Tuning an antibody Fv against an HTH cro/C1-type domain-containing protein

The surface this antibody covers is a patch of several helices and a short loop on an HTH cro/C1-type domain-containing protein. It mixes aliphatic side chains, charged groups and exposed backbone.

Target sequence: MKSAEAAKEASRVLGSQAELARRLNVAAPTVNQWCSGERTVPAKRALQIEALTNGAVNRADLCPSFPWNQIDSNPTHALSAA

Starting Fv: VH: QVQLQESGPGLVKPSETLSLTCTVSGFSLTNYYIHWVRQAPGKGLEWLGVIAILGVTAYNTPFTSRLTISVDTSKNQFSLKLSSVTAADTAVYYCARLNNNENSHWGQGTLVTVSS VL: EIVLTQSPDFQSVTPKEKVTITCRASQSVRKSLHWYQQKPDQSPKLLIKHASELQSGIPSRFSGSGSGTDFTLTINSLEAEDAATYYCQQLLQIPITFGQGTKLEIK

Computed backbone of the complex, before any changes:
């Protein structure tokens, strides 16, 4: 699934792009740009979106450029440096 | 053979911190979320919160100021701490796997009574 | 938050009769709705996942239907052992929410 399509799906799961923006405390244009593909979804936001949708929208679909497999040995610390 | 087991003291004094552990086995912690749910005697089920991959947590709104959920991956253990407890926090506490599109798995529950 | 409203809250039922319990969601949960049975002093037992998928070991008299906002749990020929409290649960998004419960008793 392309990242933009994953962001659109997360918006549909939560009800709207505006609701996704509200739940993440980000500006509505940011979510719109994720859904259009004009802006990439950061890895930290991909995790938050996955949690909001209870795993229905996967972090690797939202942010495919992040090396998710390389962090499984120490998951609690991988994003604290970001 | 997914297993979840809650443990902790059965009695907690008012104003103190309720502290529980969920020990898990039979699945990889990197791909599963652990939810905490409680049930007051004679009442319905109440979702407290979840800890997801990389320690991402989310709490139900009434509990955001008092609840901490954490994980120790070296021990396959999840922890729940609820501060400033009152009699209203008396309940059976469950840890559970409730991931979307997966089978649900629940621990057997542990009763915590808040009493002087 | 997605509110789940069950109906009825309570029902006293004659054995062998058909029982219908409904669950209405305040917004679409698609098919991400589970049904649980809970007997006293036990953890919830999953009966139906994803609106209609009967779980292994659950008698075929149990069935579920619906999608979106309106869901139904049906027990086609009630047995005495079915006296319990039944909950619907949505898992589409956090917070995870439950219906208020439906208690079934045998006449």
């Amino acid at each position: 699934m392309k990242s933009a399509e994953a962001a659109k799906e997360a918006s549909r799961v939560l009800g709207s792009q505006a609701e996704l923006a509200r739940r993440l405390n980000v500006a509505a244009p940011t979510v719109n740009q994720w859904c259009s593909g004009e802006r990439t979804v950061p890895a930290k936001r991909a995790l938050q979106i996955e949690a909001l949708t209870n795993g229905a929208v996967n972090r690797a679909d939202l942010c495919p450029s992040f090396p998710w497999n390389q962090i499984d040995s120490n998951p609690t610390h991988a994003l604290s440096a970001a | 053979q997914v297993q979840l087991q809650e443990s902790g003291p059965g009695l907690v004094k008012p104003s103190e911190t309720l502290s529980l552990t969920c020990t898990v086995s039979g699945f990889s912690l990197t791909n599963y979320y652990i939810h905490w749910v409680r049930q007051a005697p004679g009442k319905g089920l109440e979702w407290l919160g979840v800890i997801a991959i990389l320690g991402v947590t989310a709490y139900n709104t009434p509990f955001t100021s008092r609840l901490t959920i954490s994980v120790d991956t070296s021990k396959n253990q999840f922890s729940l701490k609820l501060s400033s407890v009152t009699a209203a926090d008396t309940a059976v506490y469950y840890c559970a796997r409730l991931n979307n599109n997966e089978n649900s798995h629940w621990g057997q529950g542990t009763l915590v009574t808040v009493s002087s | 938050e997605i509110v789940l409203t069950q109906s009825p809250d309570f029902q006293s039922v004659t054995p062998k009769e058909k029982v219908t319990i409904t669950c209405r969601a305040s917004q679409s949960v698609r098919k991400s709705l589970h049904w649980y049975q809970q007997k006293p002093d036990q953890s919830p037992k999953l009966l139906i996942k994803h609106a209609s998928e009967l779980q292994s070991g659950i008698p075929s008299r149990f069935s579920g239907s619906g999608s979106g906002t309106d869901f139904t749990l049906t027990i086609n020929s009630l047995e005495a052992e079915d006296a319990a409290t039944y909950y619907c649960q949505q898992l589409l998004q956090i917070p995870i929410t439950f219906g208020q419960g439906t208690k079934l008793e045998i006449k």

Numbering runs sequentially along each chain and follows no antibody scheme. Structures and outcomes alike are computed, with no assay behind them.

At the start, heavy-chain CDR-H2 lies against target Leu47 and Ile71, while light-chain CDR-L3 covers target Val13, Leu14, Arg23, Ala51 and Leu52. Both chains hydrogen-bond to Asn54 in the target loop. Each mutant is built on and compared with the baseline, meaning the best design so far.

1. The predicted effect of heavy-chain Leu54→Ala on binding is a large reduction. This CDR-H2 leucine nestles among target Leu47, Ile71, Pro75 and Leu79. Alanine loses Ile71 and only grazes the rest, so its methyl group is probably too short to cover this hydrophobic patch.

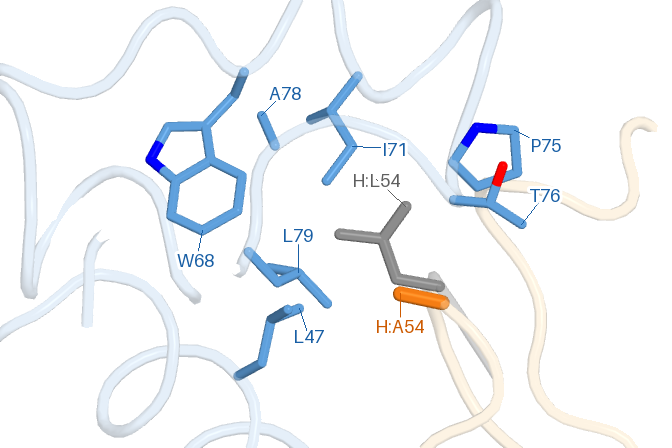
Heavy-chain Leu54→Ala near target Leu47, Ile71, Pro75 and Leu79, with the old side chain gray, the new one orange and the target residues blue. In every panel, a dashed line is a polar contact in that particular model; the description keeps to bonds found in a majority of the models.

2. After light-chain Leu92→Val, the antibody likely binds much more loosely. The CDR-L3 leucine rests against target Val13. Valine is shorter and branches next to the backbone, which may spoil that fit, but the mutant yields no reliable structure to check.

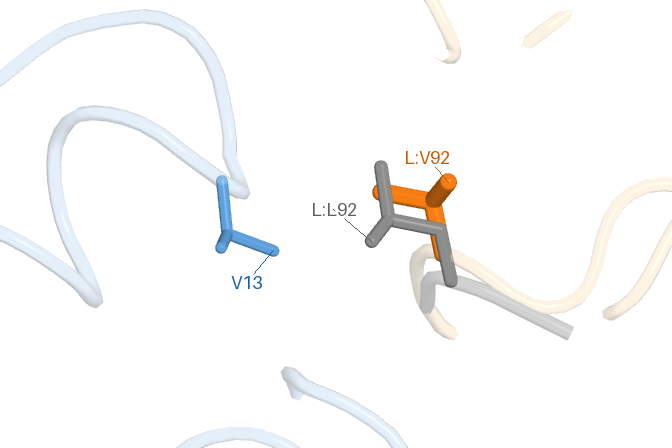
Light-chain Leu92→Val beside target Val13.

3. In the modelled complex, the light-chain Ile94→Val mutant binds less favorably than the baseline. Valine keeps this CDR-L3 position's backbone hydrogen bonds to target Arg23 and Leu52 and still leans on Leu52, but no longer reaches Ala51. The missing methyl group plausibly explains the loss, although some heavy-chain contacts also rearrange.

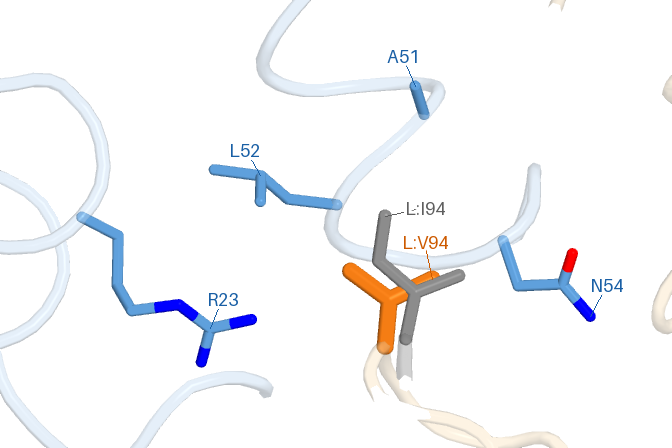
Light-chain Ile94→Val with target Arg23, Ala51 and Leu52.

4. Light-chain Leu92→Ser is predicted to be unfavorable for binding. Where leucine makes a nonpolar contact with target Val13, the small, polar serine merely brushes Val13, Leu52 and Thr53. It seems to give up hydrophobic packing without earning a hydrogen bond in return.

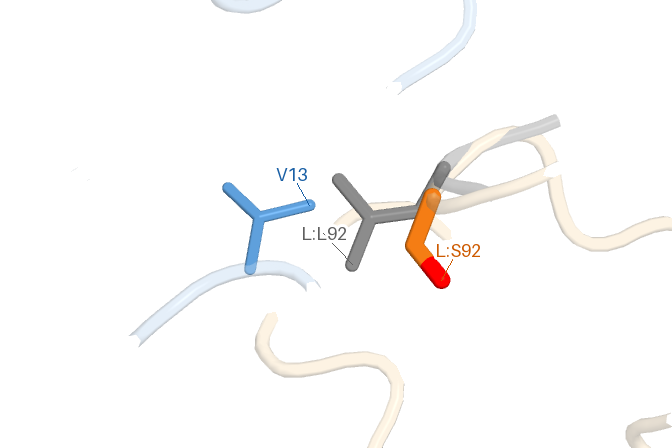
Light-chain Leu92→Ser beside target Val13.

5. Relative to the baseline, light-chain Gln93→Glu sharply lowers predicted affinity. The CDR-L3 glutamine lies against target Leu14 and hydrogen-bonds to Arg23 and the Val13 backbone. A negative charge looks attractive next to arginine, but glutamate lacks the amide NH2 that can donate to a backbone carbonyl. That may be the problem, though the mutant's placement is too uncertain to tell.

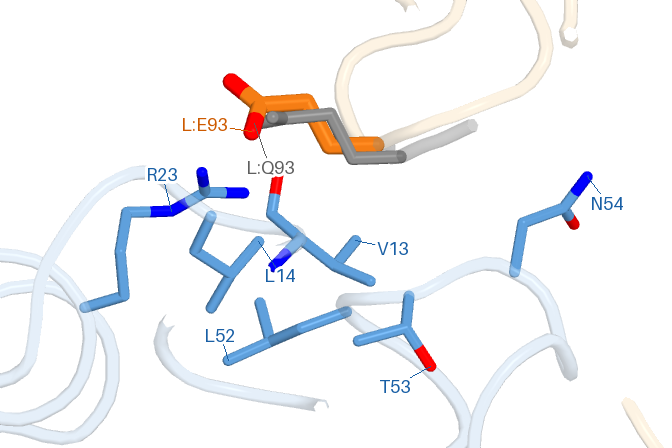
Light-chain Gln93→Glu laid onto the baseline pose, with target Val13, Leu14 and Arg23.

6. With light-chain Leu92→Tyr introduced, computed affinity falls steeply. No dependable arrangement emerges to show what replaces the leucine's contact with target Val13. Since smaller, polar and aromatic replacements all lose, the site appears to prefer leucine's particular size and shape.

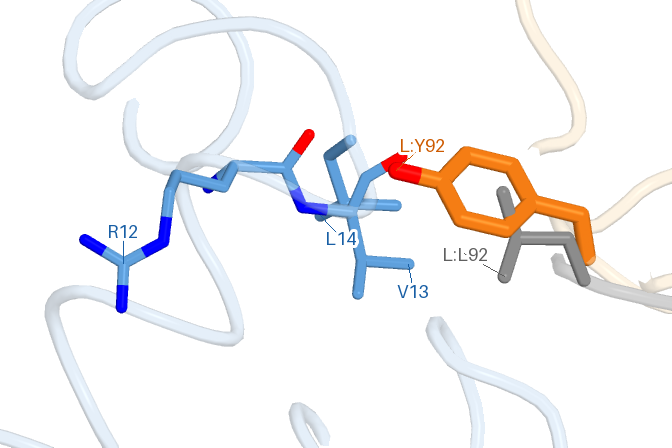
Light-chain Leu92→Tyr overlaid on the baseline pose, near target Arg12, Val13 and Leu14.

7. The expected effect of light-chain Gln93→Trp on binding is a large reduction. The bulky indole is unlikely to reproduce glutamine's hydrogen bonds to target Val13 and Arg23, although this complex cannot be modelled with confidence. Together with the glutamate mutant, it suggests a need for a slim side chain that both donates and accepts.

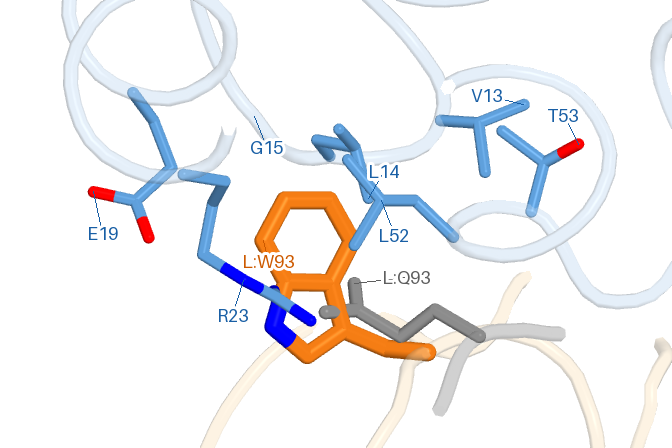
Light-chain Gln93→Trp superimposed on the baseline pose, near target Val13, Leu14, Glu19 and Arg23.

8. After heavy-chain Asn101→Arg, the antibody is predicted to bind tighter. The CDR-H3 asparagine has no lasting contact with the target, whereas the longer arginine just reaches target Gly55 and Ala56. Next door, heavy-chain Asn100 gains a hydrogen bond to the target Thr53 backbone, so part of the benefit may be indirect. Arg101 is carried forward into the new baseline.

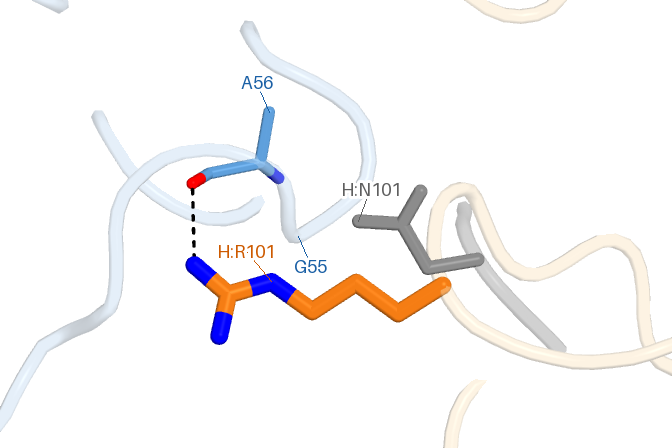
Heavy-chain Asn101→Arg with target Gly55 and Ala56.

9. In the modelled complex, the heavy-chain Leu54→Gly mutant binds less favorably than the baseline. Leucine's packing against target Leu47, Ile71, Pro75 and Leu79 dwindles to a faint touch on Leu47 and Pro75. As with alanine, the likely cost is an uncovered hydrophobic patch. The drop is milder here, but the baselines differ, so this does not rank glycine above alanine.

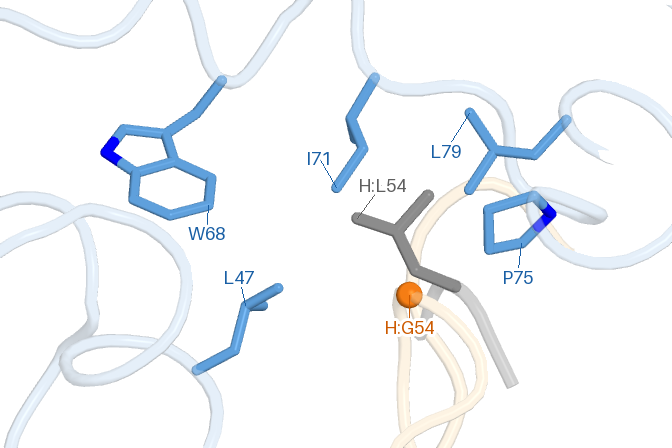
Heavy-chain Leu54→Gly among target Leu47, Ile71, Pro75 and Leu79.

10. Heavy-chain Asn100→Glu is computed to be strongly unfavorable for binding. The asparagine's hydrogen bond to the target Thr53 backbone disappears, and glutamate finds no stable partner. The backbone of heavy-chain Leu98 also loses its bond to target Asn54. A carboxylate probably suits the loop's carbonyls poorly and unsettles the neighboring part of CDR-H3.

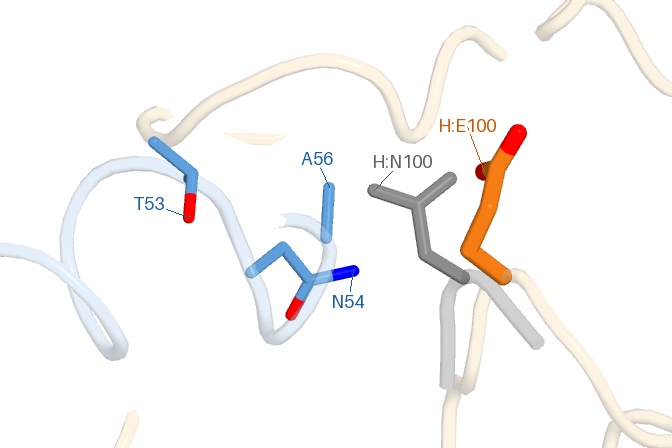
Heavy-chain Asn100→Glu with target Thr53, Asn54 and Ala56.

11. Against the baseline, heavy-chain Ala58→Phe raises predicted affinity. Alanine at this CDR-H2 position makes no consistent contact, while the phenyl ring spreads over target Gln48, Ala51 and Leu52. Light-chain Ile94 gives up its contact with Ala51, but covering more of this helix face apparently outweighs that. Phe58 joins the baseline.

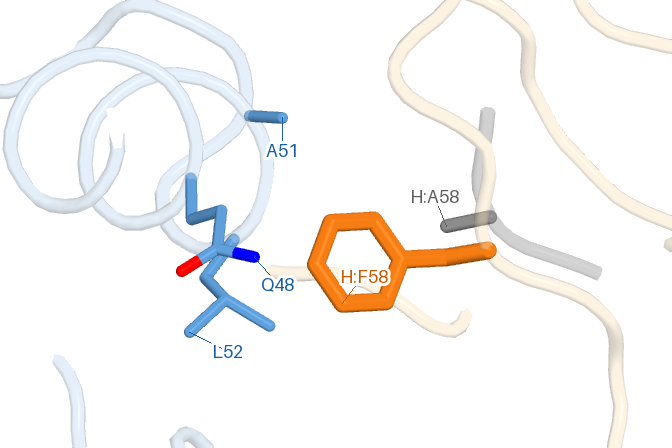
Heavy-chain Ala58→Phe with target Gln48, Ala51 and Leu52.

12. With heavy-chain Asn99→His introduced, modelled affinity rises. This CDR-H3 residue's contact moves from target Asn54 to Gly55, where the absence of a side chain may leave room for a flat ring. Light-chain Ile94 regains target Ala51, while heavy-chain Tyr33 loses packing and a hydrogen bond with target Glu50. These mixed changes do not fully explain the gain. His99 is kept.

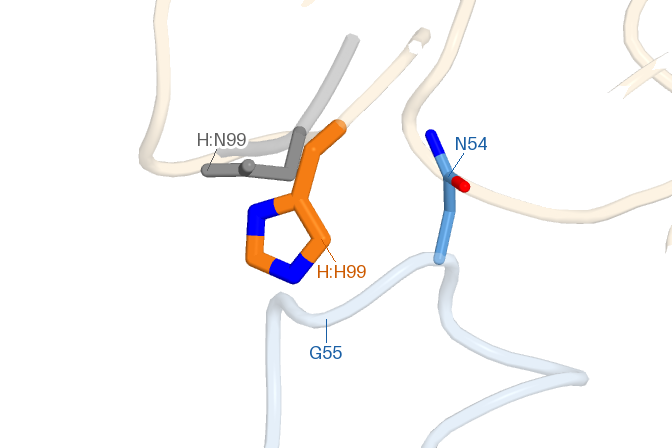
Heavy-chain Asn99→His with target Asn54 and Gly55.

13. The predicted effect of heavy-chain Arg101→Ile on binding is a large reduction. In the current baseline, arginine hydrogen-bonds to the backbone of target Gly55 and Ala56. Isoleucine's side chain cannot, and it falls out of contact. Heavy-chain Leu98 and Asn100 also lose bonds to target Asn54, and new contacts from heavy-chain Thr30 and Tyr33 evidently do not compensate.

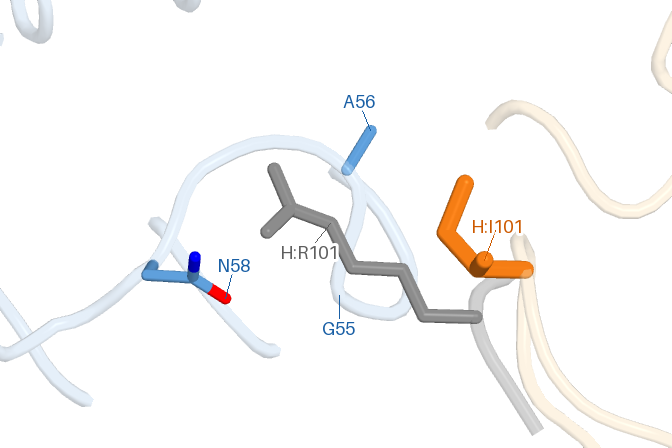
Heavy-chain Arg101→Ile near target Gly55, Ala56 and Asn58.

14. After light-chain Pro95→Gln, the antibody is expected to bind far more loosely. Either residue only skims target Arg23, yet the antibody shifts on the target. Heavy-chain Asn31 loses its hydrogen bond to target Arg59, and heavy-chain His35 and Leu98 lose theirs to target Asn54. Proline's rigidity probably holds CDR-L3 in a shape that the wider interface depends on.

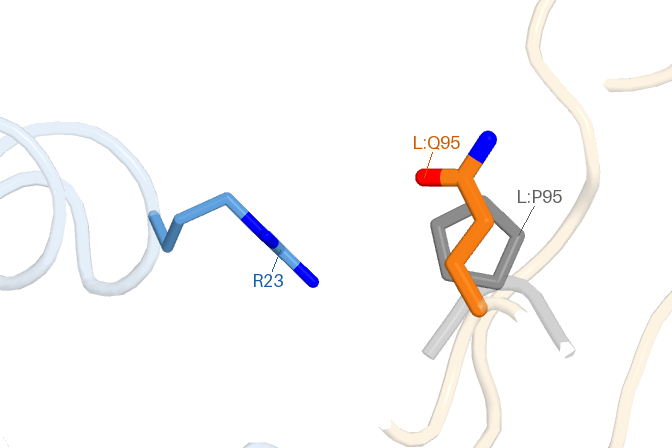
Light-chain Pro95→Gln beside target Arg23.

15. In the computed complex, the heavy-chain Arg101→Thr mutant binds less favorably than the baseline. The bonds to target Gly55 and Ala56 vanish, and heavy-chain Leu98 and Asn100 lose bonds to the same stretch of target, although heavy-chain Tyr33 recovers contacts with target Glu50 and Ala51. Threonine, like the original asparagine, is polar but short, which suggests that arginine's reach, and perhaps its charge, matters.

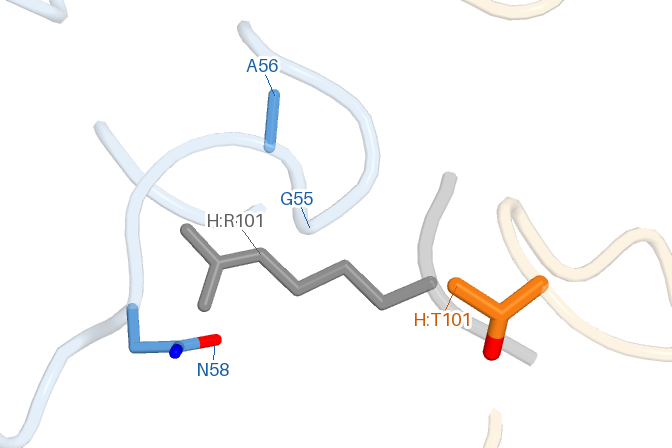
Heavy-chain Arg101→Thr near target Gly55, Ala56 and Asn58.

The best design is mutant 12, which carries the heavy-chain substitutions Ala58→Phe, Asn99→His and Asn101→Arg with an unchanged light chain. It is predicted to bind far better than the starting Fv, and its interface is modelled with confidence.

Final Fv: VH: QVQLQESGPGLVKPSETLSLTCTVSGFSLTNYYIHWVRQAPGKGLEWLGVIAILGVTFYNTPFTSRLTISVDTSKNQFSLKLSSVTAADTAVYYCARLHNRENSHWGQGTLVTVSS VL: EIVLTQSPDFQSVTPKEKVTITCRASQSVRKSLHWYQQKPDQSPKLLIKHASELQSGIPSRFSGSGSGTDFTLTINSLEAEDAATYYCQQLLQIPITFGQGTKLEIK

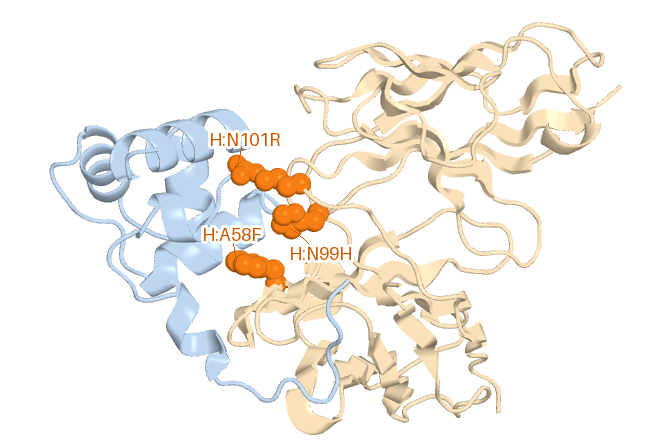
The whole final complex, with the target pale blue, the antibody pale orange and the side chains that differ from the start as orange spheres.

So what does this target want? The predictions favor a hydrogen-bond network around target Thr53 to Ala56. Heavy-chain His35 and the backbones of heavy-chain Leu98 and light-chain Leu91 hold target Asn54. Alongside them, the heavy chain does best with histidine at 99, a neutral amide at 100 and arginine's long hydrogen-bond donor at 101.

On the helices, the predictions favor nonpolar side chains large enough to reach their partners: heavy-chain Leu54 on target Leu47 and Ile71, heavy-chain Phe58 and light-chain Ile94 on target Ala51 and Leu52, and light-chain Leu92 on target Val13. Light-chain Gln93 supplies an amide for target Arg23. The modelled results argue against trimming those hydrophobic residues, putting bulky aromatics at light-chain 92 or 93, using glutamate at light-chain 93 or heavy-chain 100, shortening heavy-chain Arg101, or disturbing light-chain Pro95, however little it touches the target.